# Side-chain replacements in a minibinder against a Poeciliinae interleukin

The target is an interleukin from Poeciliinae.

Target sequence: MEHFMRIGFWIFTLSVTLSDCHPVSDCRQPNHISDYNFVFMRNLTCEEDGTFYTPESVDEKCYKSALECIYKELEGTAQKECHDPDDRIQQGLEALKFKIKKMTDNTAPPNPSACACEAWPQMSFTKFLEKYESLLEKENAAKAASCR

Starting binder sequence: NLEELINAEMVGIEFKYKGRVKAFIFVDLEKLKLYVDAPGITKEDREEIQKKVEEKKLSKKEAIEYALEIAKKLKEEMGIEEGEIIIESVEEQ

Predicted structure:
């Protein structure tokens, strides 16, 4: 496990400045979940197949509701049914929570039943993750287009 | 600007390269909790990071600086020199 120096030893060397960073403009919406987290989650073994409510064909008005649905499925069903010794699901939940809170500029959906989590089909965990990743990519593309 | 960041509910720090997020450090400033999404960072590493925050009683400013240091170290360990560290915040009313 401890092949590298433990990260906790770095606290006494707090010397990084904000000048090394770029603030995100309002136009850009980064994916807050790393590509490695998706790789790790895809390799999890889950007990039930086809039990994950999976947003698909999501209209822009439902992006936030769809991500909230994904959050609930990861927090509940996935954490309960998947063997996740490194807490990769929890890691992804915190990143997704940040993204959802970042979407505070979105208004409530005009019709709650149009974006209801239980109205989307249930799929396997593998397919659920594919659709989740596609939704993040679709949202980024839509935001990038609106900046130009 | 750091003063605006410490007033946020949450701060996100991304290490990005060629449009892909290679690492993401999330700071919940209300709870003073750090979450690290990166290759090679185990559950034990994440627990040790949080233990350090609590043992040193880091301020909000120090927690953000620690998260930035973690991002810089991850960038160095990955060897992606052209990568970009991006910081953003969320306010919650």
């Amino acid at each position: 496990m401890e092949h590298f120096m433990r990260i906790g030893f770095w606290i006494f060397t707090l010397s990084v400045t904000l000048s090394d960073c770029h603030p995100v403009s309002d136009c850009r919406q980064p994916n807050h979940i790393s590509d490695y987290n998706f790789v790790f989650m895809r390799n999890l073994t889950c007990e039930e197949d086809g039990t994950f409510y999976t947003p698909e064909s999501v209209d822009e008005k439902c992006y936030k509701s769809a991500l909230e649905c994904i959050y609930k499925e990861l927090e509940g069903t996935a954490q309960k049914e998947c063997h996740d010794p490194d807490d990769r699901i929890q890691q992804g939940l915190e990143a997704l929570k940040f993204k959802i809170k970042k979407m505070t500029d979105n208004t409530a959906p005009p019709n709650p039943s149009a974006c209801a989590c239980e109205a989307w089909p249930q799929m396997s965990f593998t397919k659920f993750l594919e659709k989740y990743e596609s939704l993040l990519e679709k949202e980024n593309a839509a935001k990038a287009a609106s900046c130009r | 600007n750091l003063e605006e960041l410490i007033n946020a509910e949450m701060v996100g720090i991304e290490f990005k390269y060629k449009g892909r997020v290679k690492a993401f450090i999330f700071v919940d400033l209300e709870k003073l909790k750090l979450y690290v999404d990166a290759p090679g960072i185990t559950k034990e590493d994440r627990e040790e990071i949080q233990k350090k925050v609590e043992e040193k009683k880091l301020s909000k400013k120090e927690a953000i600086e620690y998260a930035l240091e973690i991002a810089k170290k991850l960038k160095e360990e990955m060897g992606i020199e052209e990568g970009e560290i991006i910081i953003e915040s969320v306010e919650e009313q």

All structures and binding effects described here are computed, not measured.

1. D37T+S89Q reduces predicted binding relative to the starting design, which remains the parent, the best design so far. In strand 3, binder D37 hydrogen-bonds to target S34 and rests against Q91; in strand 4, the backbone of binder S89 bonds to target K102. The variant cannot be placed reliably on the target. Threonine may be a poor substitute for the hydrogen-bonding carboxylate, but either replacement could be responsible.

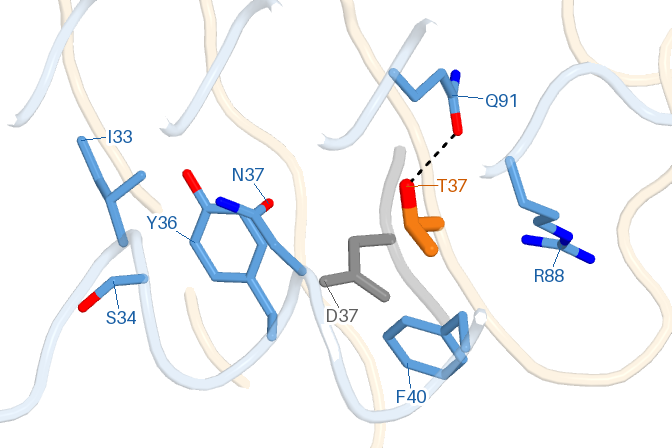
D37T near target S34, N37, R88 and Q91, with the old side chain gray, the new one orange and target residues blue. These views use one predicted model apiece and draw its polar contacts as dashes; the text goes by what most predictions agree on, which may be fewer bonds.

2. E44K+K73F leaves predicted binding unchanged, and the parent stays. Binder position 44, in helix 2, makes no lasting contact with either charge. In helix 3, phenylalanine at 73 keeps the lysine's contact with target W10 and adds R6, without evident benefit from the aromatic surface.

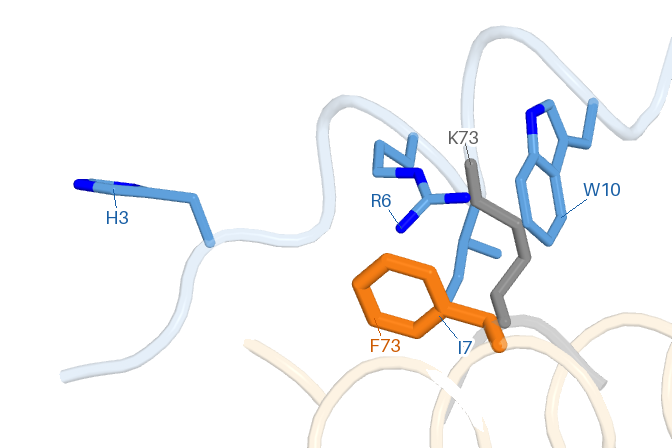
K73F beside target R6, I7 and W10.

3. K22M+Y35R is predicted to be severely damaging and is dropped. In the parent, K22 of strand 2 forms a salt bridge with target D35, and Y35 of strand 3 lies against target E94. No dependable bound arrangement emerges for the variant. Loss of the charge pair, the aromatic ring or both may account for the effect.

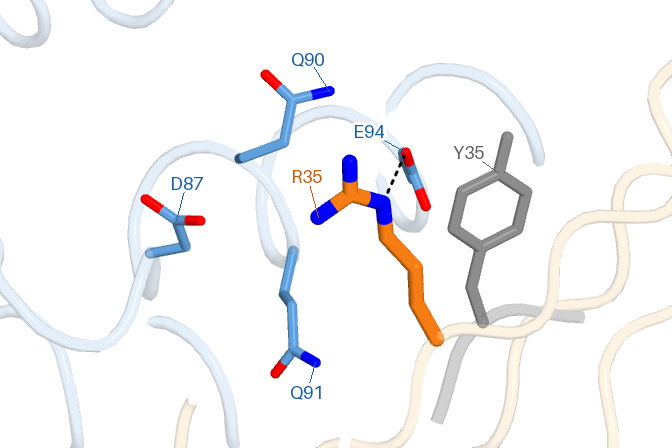
Y35R with target Q90, Q91 and E94.

4. With E9Y+R46Y, predicted affinity is lower, so the parent is retained. Binder E9, in strand 1, pairs with target K101. Binder R46, in helix 2, hydrogen-bonds to the backbone of target D86, despite lying near the like-charged R88. The variant's placement is uncertain, but these polar interactions may be worth more than any relief of repulsion.

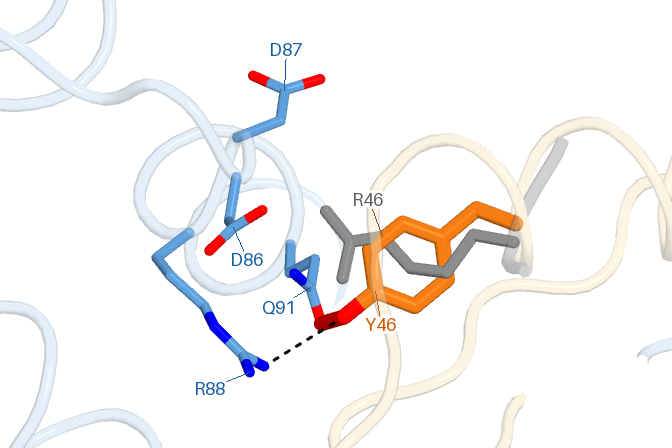
R46Y near target D86, R88 and Q91.

5. R46K+E62R is predicted to weaken binding and is not kept. Binder E62, in helix 3, has no persistent partner, and the variant yields no trustworthy complex. Lysine preserves the charge at 46, so the bond to the target D86 backbone may depend on arginine's reach and geometry. This would also fit the tyrosine result, although neither variant isolates the position.

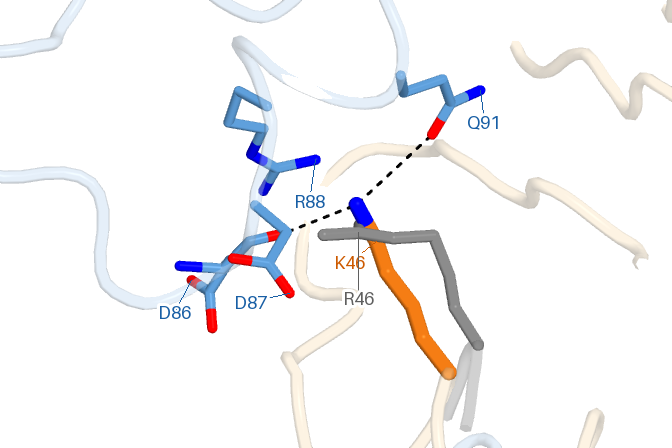
R46K alongside target D86, D87 and R88.

6. L5R+K22R is predicted to be tolerated, without displacing the parent. Binder position 5, in helix 1, loses contact with target L18, while arginine at 22 preserves the salt bridge to target D35. The binder shifts: its R20 meets target D35, its I87 loses a backbone bond to target H22, and its E88 no longer packs against target H32. Either positive side chain appears serviceable at 22.

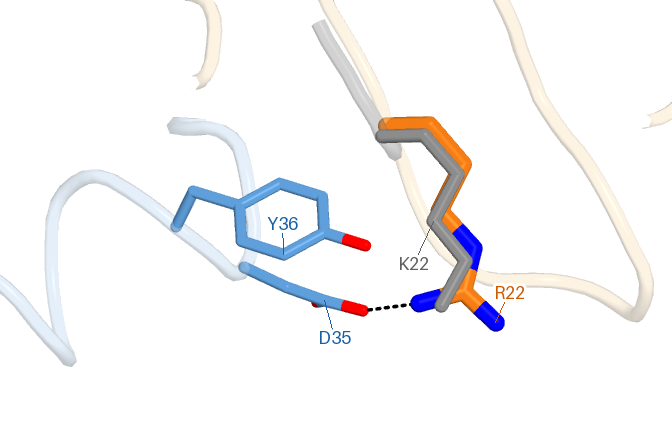
K22R beside target D35 and Y36.

7. Predicted binding is weaker for P39V+I85M, and the parent stands. Binder P39, in a loop, contacts target Y36; binder I85, in strand 4, contacts target C21 and pairs with the backbone of H22. Proline's rigidity or isoleucine's preference for strands may matter, but the variant's modelled position is too uncertain to tell.

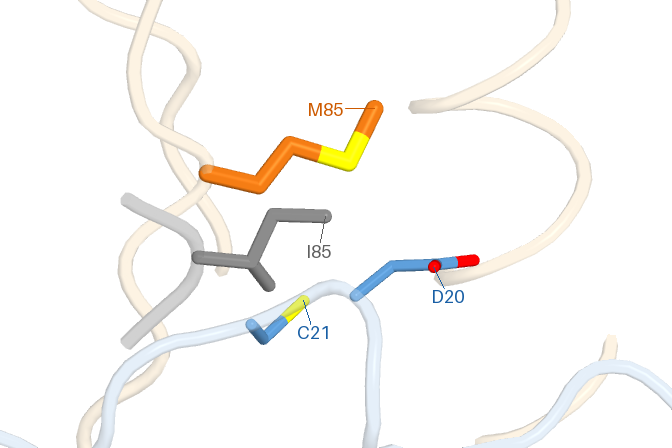
I85M near target D20 and C21.

8. K16I+K52I improves predicted binding and becomes the parent. Binder position 16, in strand 1, trades a glancing contact with target P30 for one with Q29. Binder position 52, in helix 2, moves from target G8 to W10, which also gains contacts with binder I41, D45 and I49, while binder E69 stops packing against target L14. Burial of the tryptophan ring is a plausible contribution, though the replacements are not tested separately.

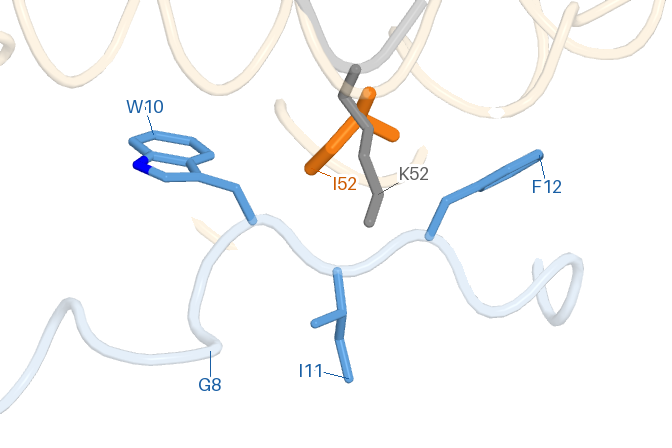
K52I with target G8, W10 and I11.

9. Predicted binding is unchanged by E77Q, which is not carried forward. In helix 3, binder E77 only grazes target F9, whereas glutamine lies against target F4. Elsewhere, binder E69 gains a hydrogen bond to target L14 and binder E84 a salt bridge to target R28, but binder E44 approaches the like-charged target D86. These effects may offset one another.

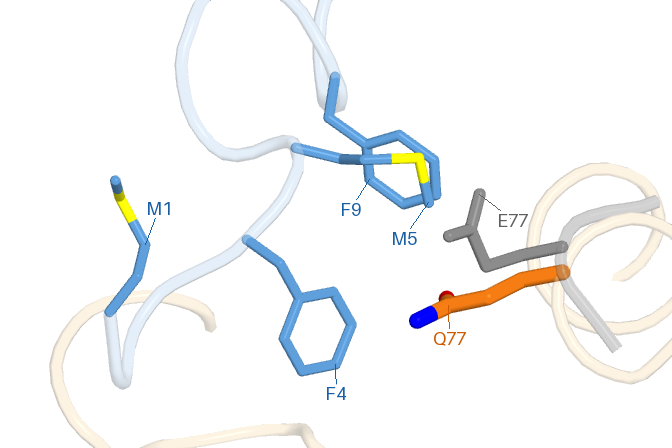
E77Q near target F4, M5 and F9.

10. F26V gives higher predicted affinity and is adopted. Both side chains, in binder strand 2, contact target E94. Binder Y35 gains packing against target Q91, while binder R46 loses a hydrogen bond to that residue. The smaller, strand-favoring valine may let the sheet settle against the target helix, although the contacts alone do not explain the gain.

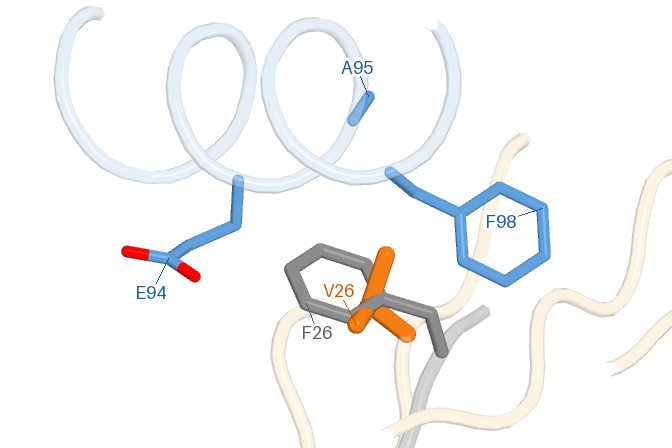
F26V beside target E94, A95 and F98.

11. G12M+I52L is predicted to strengthen binding, giving a new parent. In strand 1, binder G12 scarcely reaches target F98, whereas methionine packs against both A95 and F98. Binder F24 exchanges target F98 for S34 and Q91, and binder V26 gains target A95. Leucine at 52 loses contact with target W10, and binder I41 and D45 also give up interactions with it. Methionine filling space left by glycine is the likelier explanation, but its contribution is not isolated.

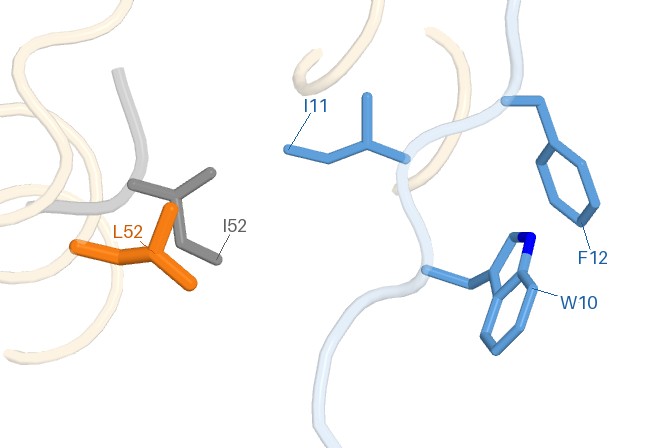
I52L with target W10, I11 and F12.

12. I6E+F24M lowers predicted affinity and is set aside. Binder position 6, in helix 1, has no stable contact before or after. In strand 2, binder F24 fits against target S34, Q91 and A95, whereas methionine meets I33 instead. Binder R20 loses its salt bridges to target E133 and E137, and binder K31 nears the like-charged target K97. The rigid ring may help seat the sheet, though an effect of I6E cannot be excluded.

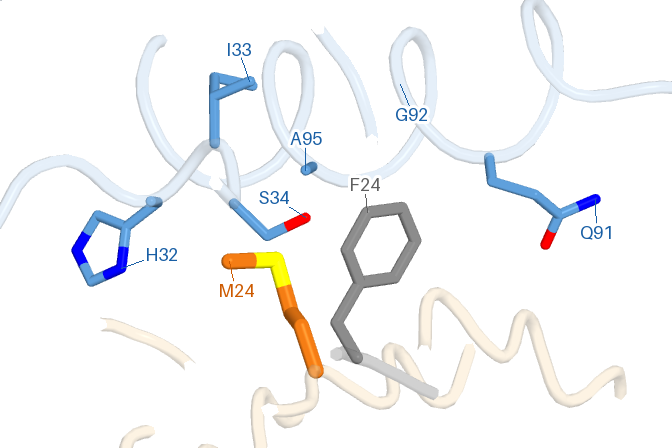
F24M among target I33, S34, Q91 and A95.

13. G40T makes no appreciable difference to predicted binding, so the parent keeps glycine. This binder loop position, previously without a steady partner, gains a backbone hydrogen bond to target R6. Binder D45 also pairs with that arginine, and binder L58 meets target F12. Losses may balance these gains: binder I41 and L74 leave target F4, and binder R20 parts from target E133.

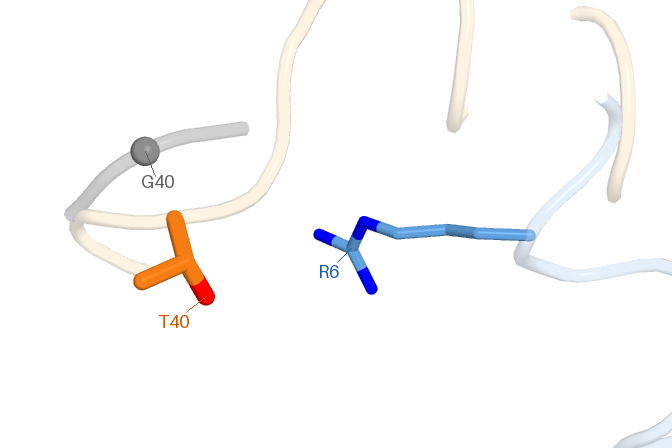
G40T beside target R6.

14. V36Q+E77M is predicted to be tolerated but brings no advantage and is not retained. Binder position 36, in strand 3, bonds to target Q91 through its backbone, which presumably explains why the bond survives. Binder position 77 exchanges target F4 for I7, another nonpolar partner. Among other adjustments, binder D37 packs against target F40 instead of N37, and binder A38 loses its bond to target R88.

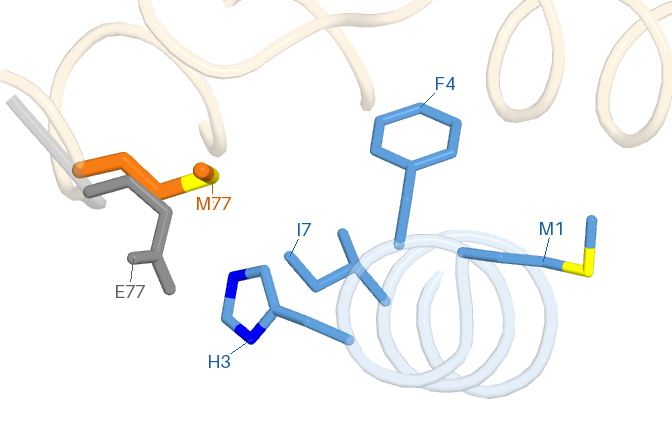
E77M near target F4 and I7.

15. With L74I, predicted binding is essentially unchanged, and the parent remains. Binder L74, in helix 3, touches target F4, whereas isoleucine has no lasting contact, suggesting that this interaction contributes little.

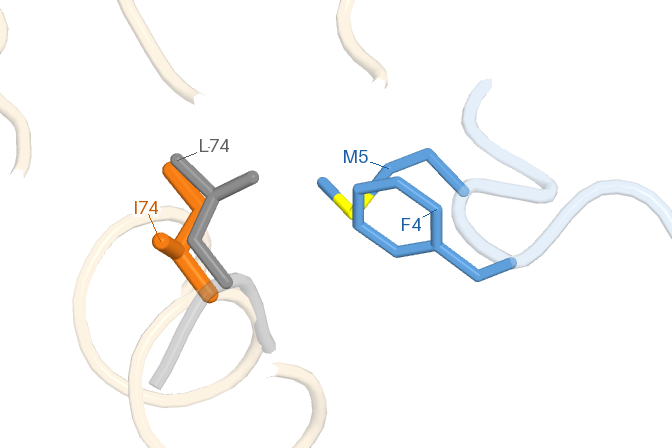
L74I with target F4 and M5.

The best design is variant 11, which carries G12M+K16I+F26V+K52L relative to the start. Its predicted binding is far stronger, and its interface is modelled with confidence.

Final binder sequence: NLEELINAEMVMIEFIYKGRVKAFIVVDLEKLKLYVDAPGITKEDREEIQKLVEEKKLSKKEAIEYALEIAKKLKEEMGIEEGEIIIESVEEQ

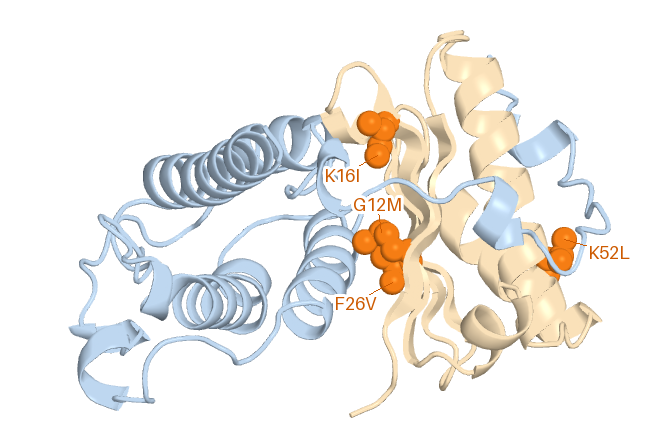
The whole final complex, with the target pale blue, the binder pale orange and side chains that differ from the start as orange spheres.

The predictions favor a binder sheet fitted closely to the target helix spanning Q90 to K102. Binder M10, M12, F24, V26, Y35, E88 and V90 supply this packing. Size appears to matter position by position: valine is preferred to phenylalanine at 26, while paired replacements point toward a long nonpolar side chain at 12 and aromatic rings at 24 and 35. The best design also has aliphatic residues at 16, against target P30, and at 52, which has no steady contact.

Around this core, the predictions favor keeping complementary polar groups: lysine or arginine at 22 for target D35; arginine at 20 for target D35, E133 and E137; glutamate at 9 for target K101; aspartate at 37 for target S34, N37 and R88; and arginine at 46 for the target D86 backbone. These preferences rest on modelled contacts and paired replacements. The predictions argue most strongly against removing the charge at 22 together with the ring at 35, and also disfavor P39V+I85M. New contacts from binder positions 40, 73 and 77 to the target's N-terminal segment bring no predicted gain.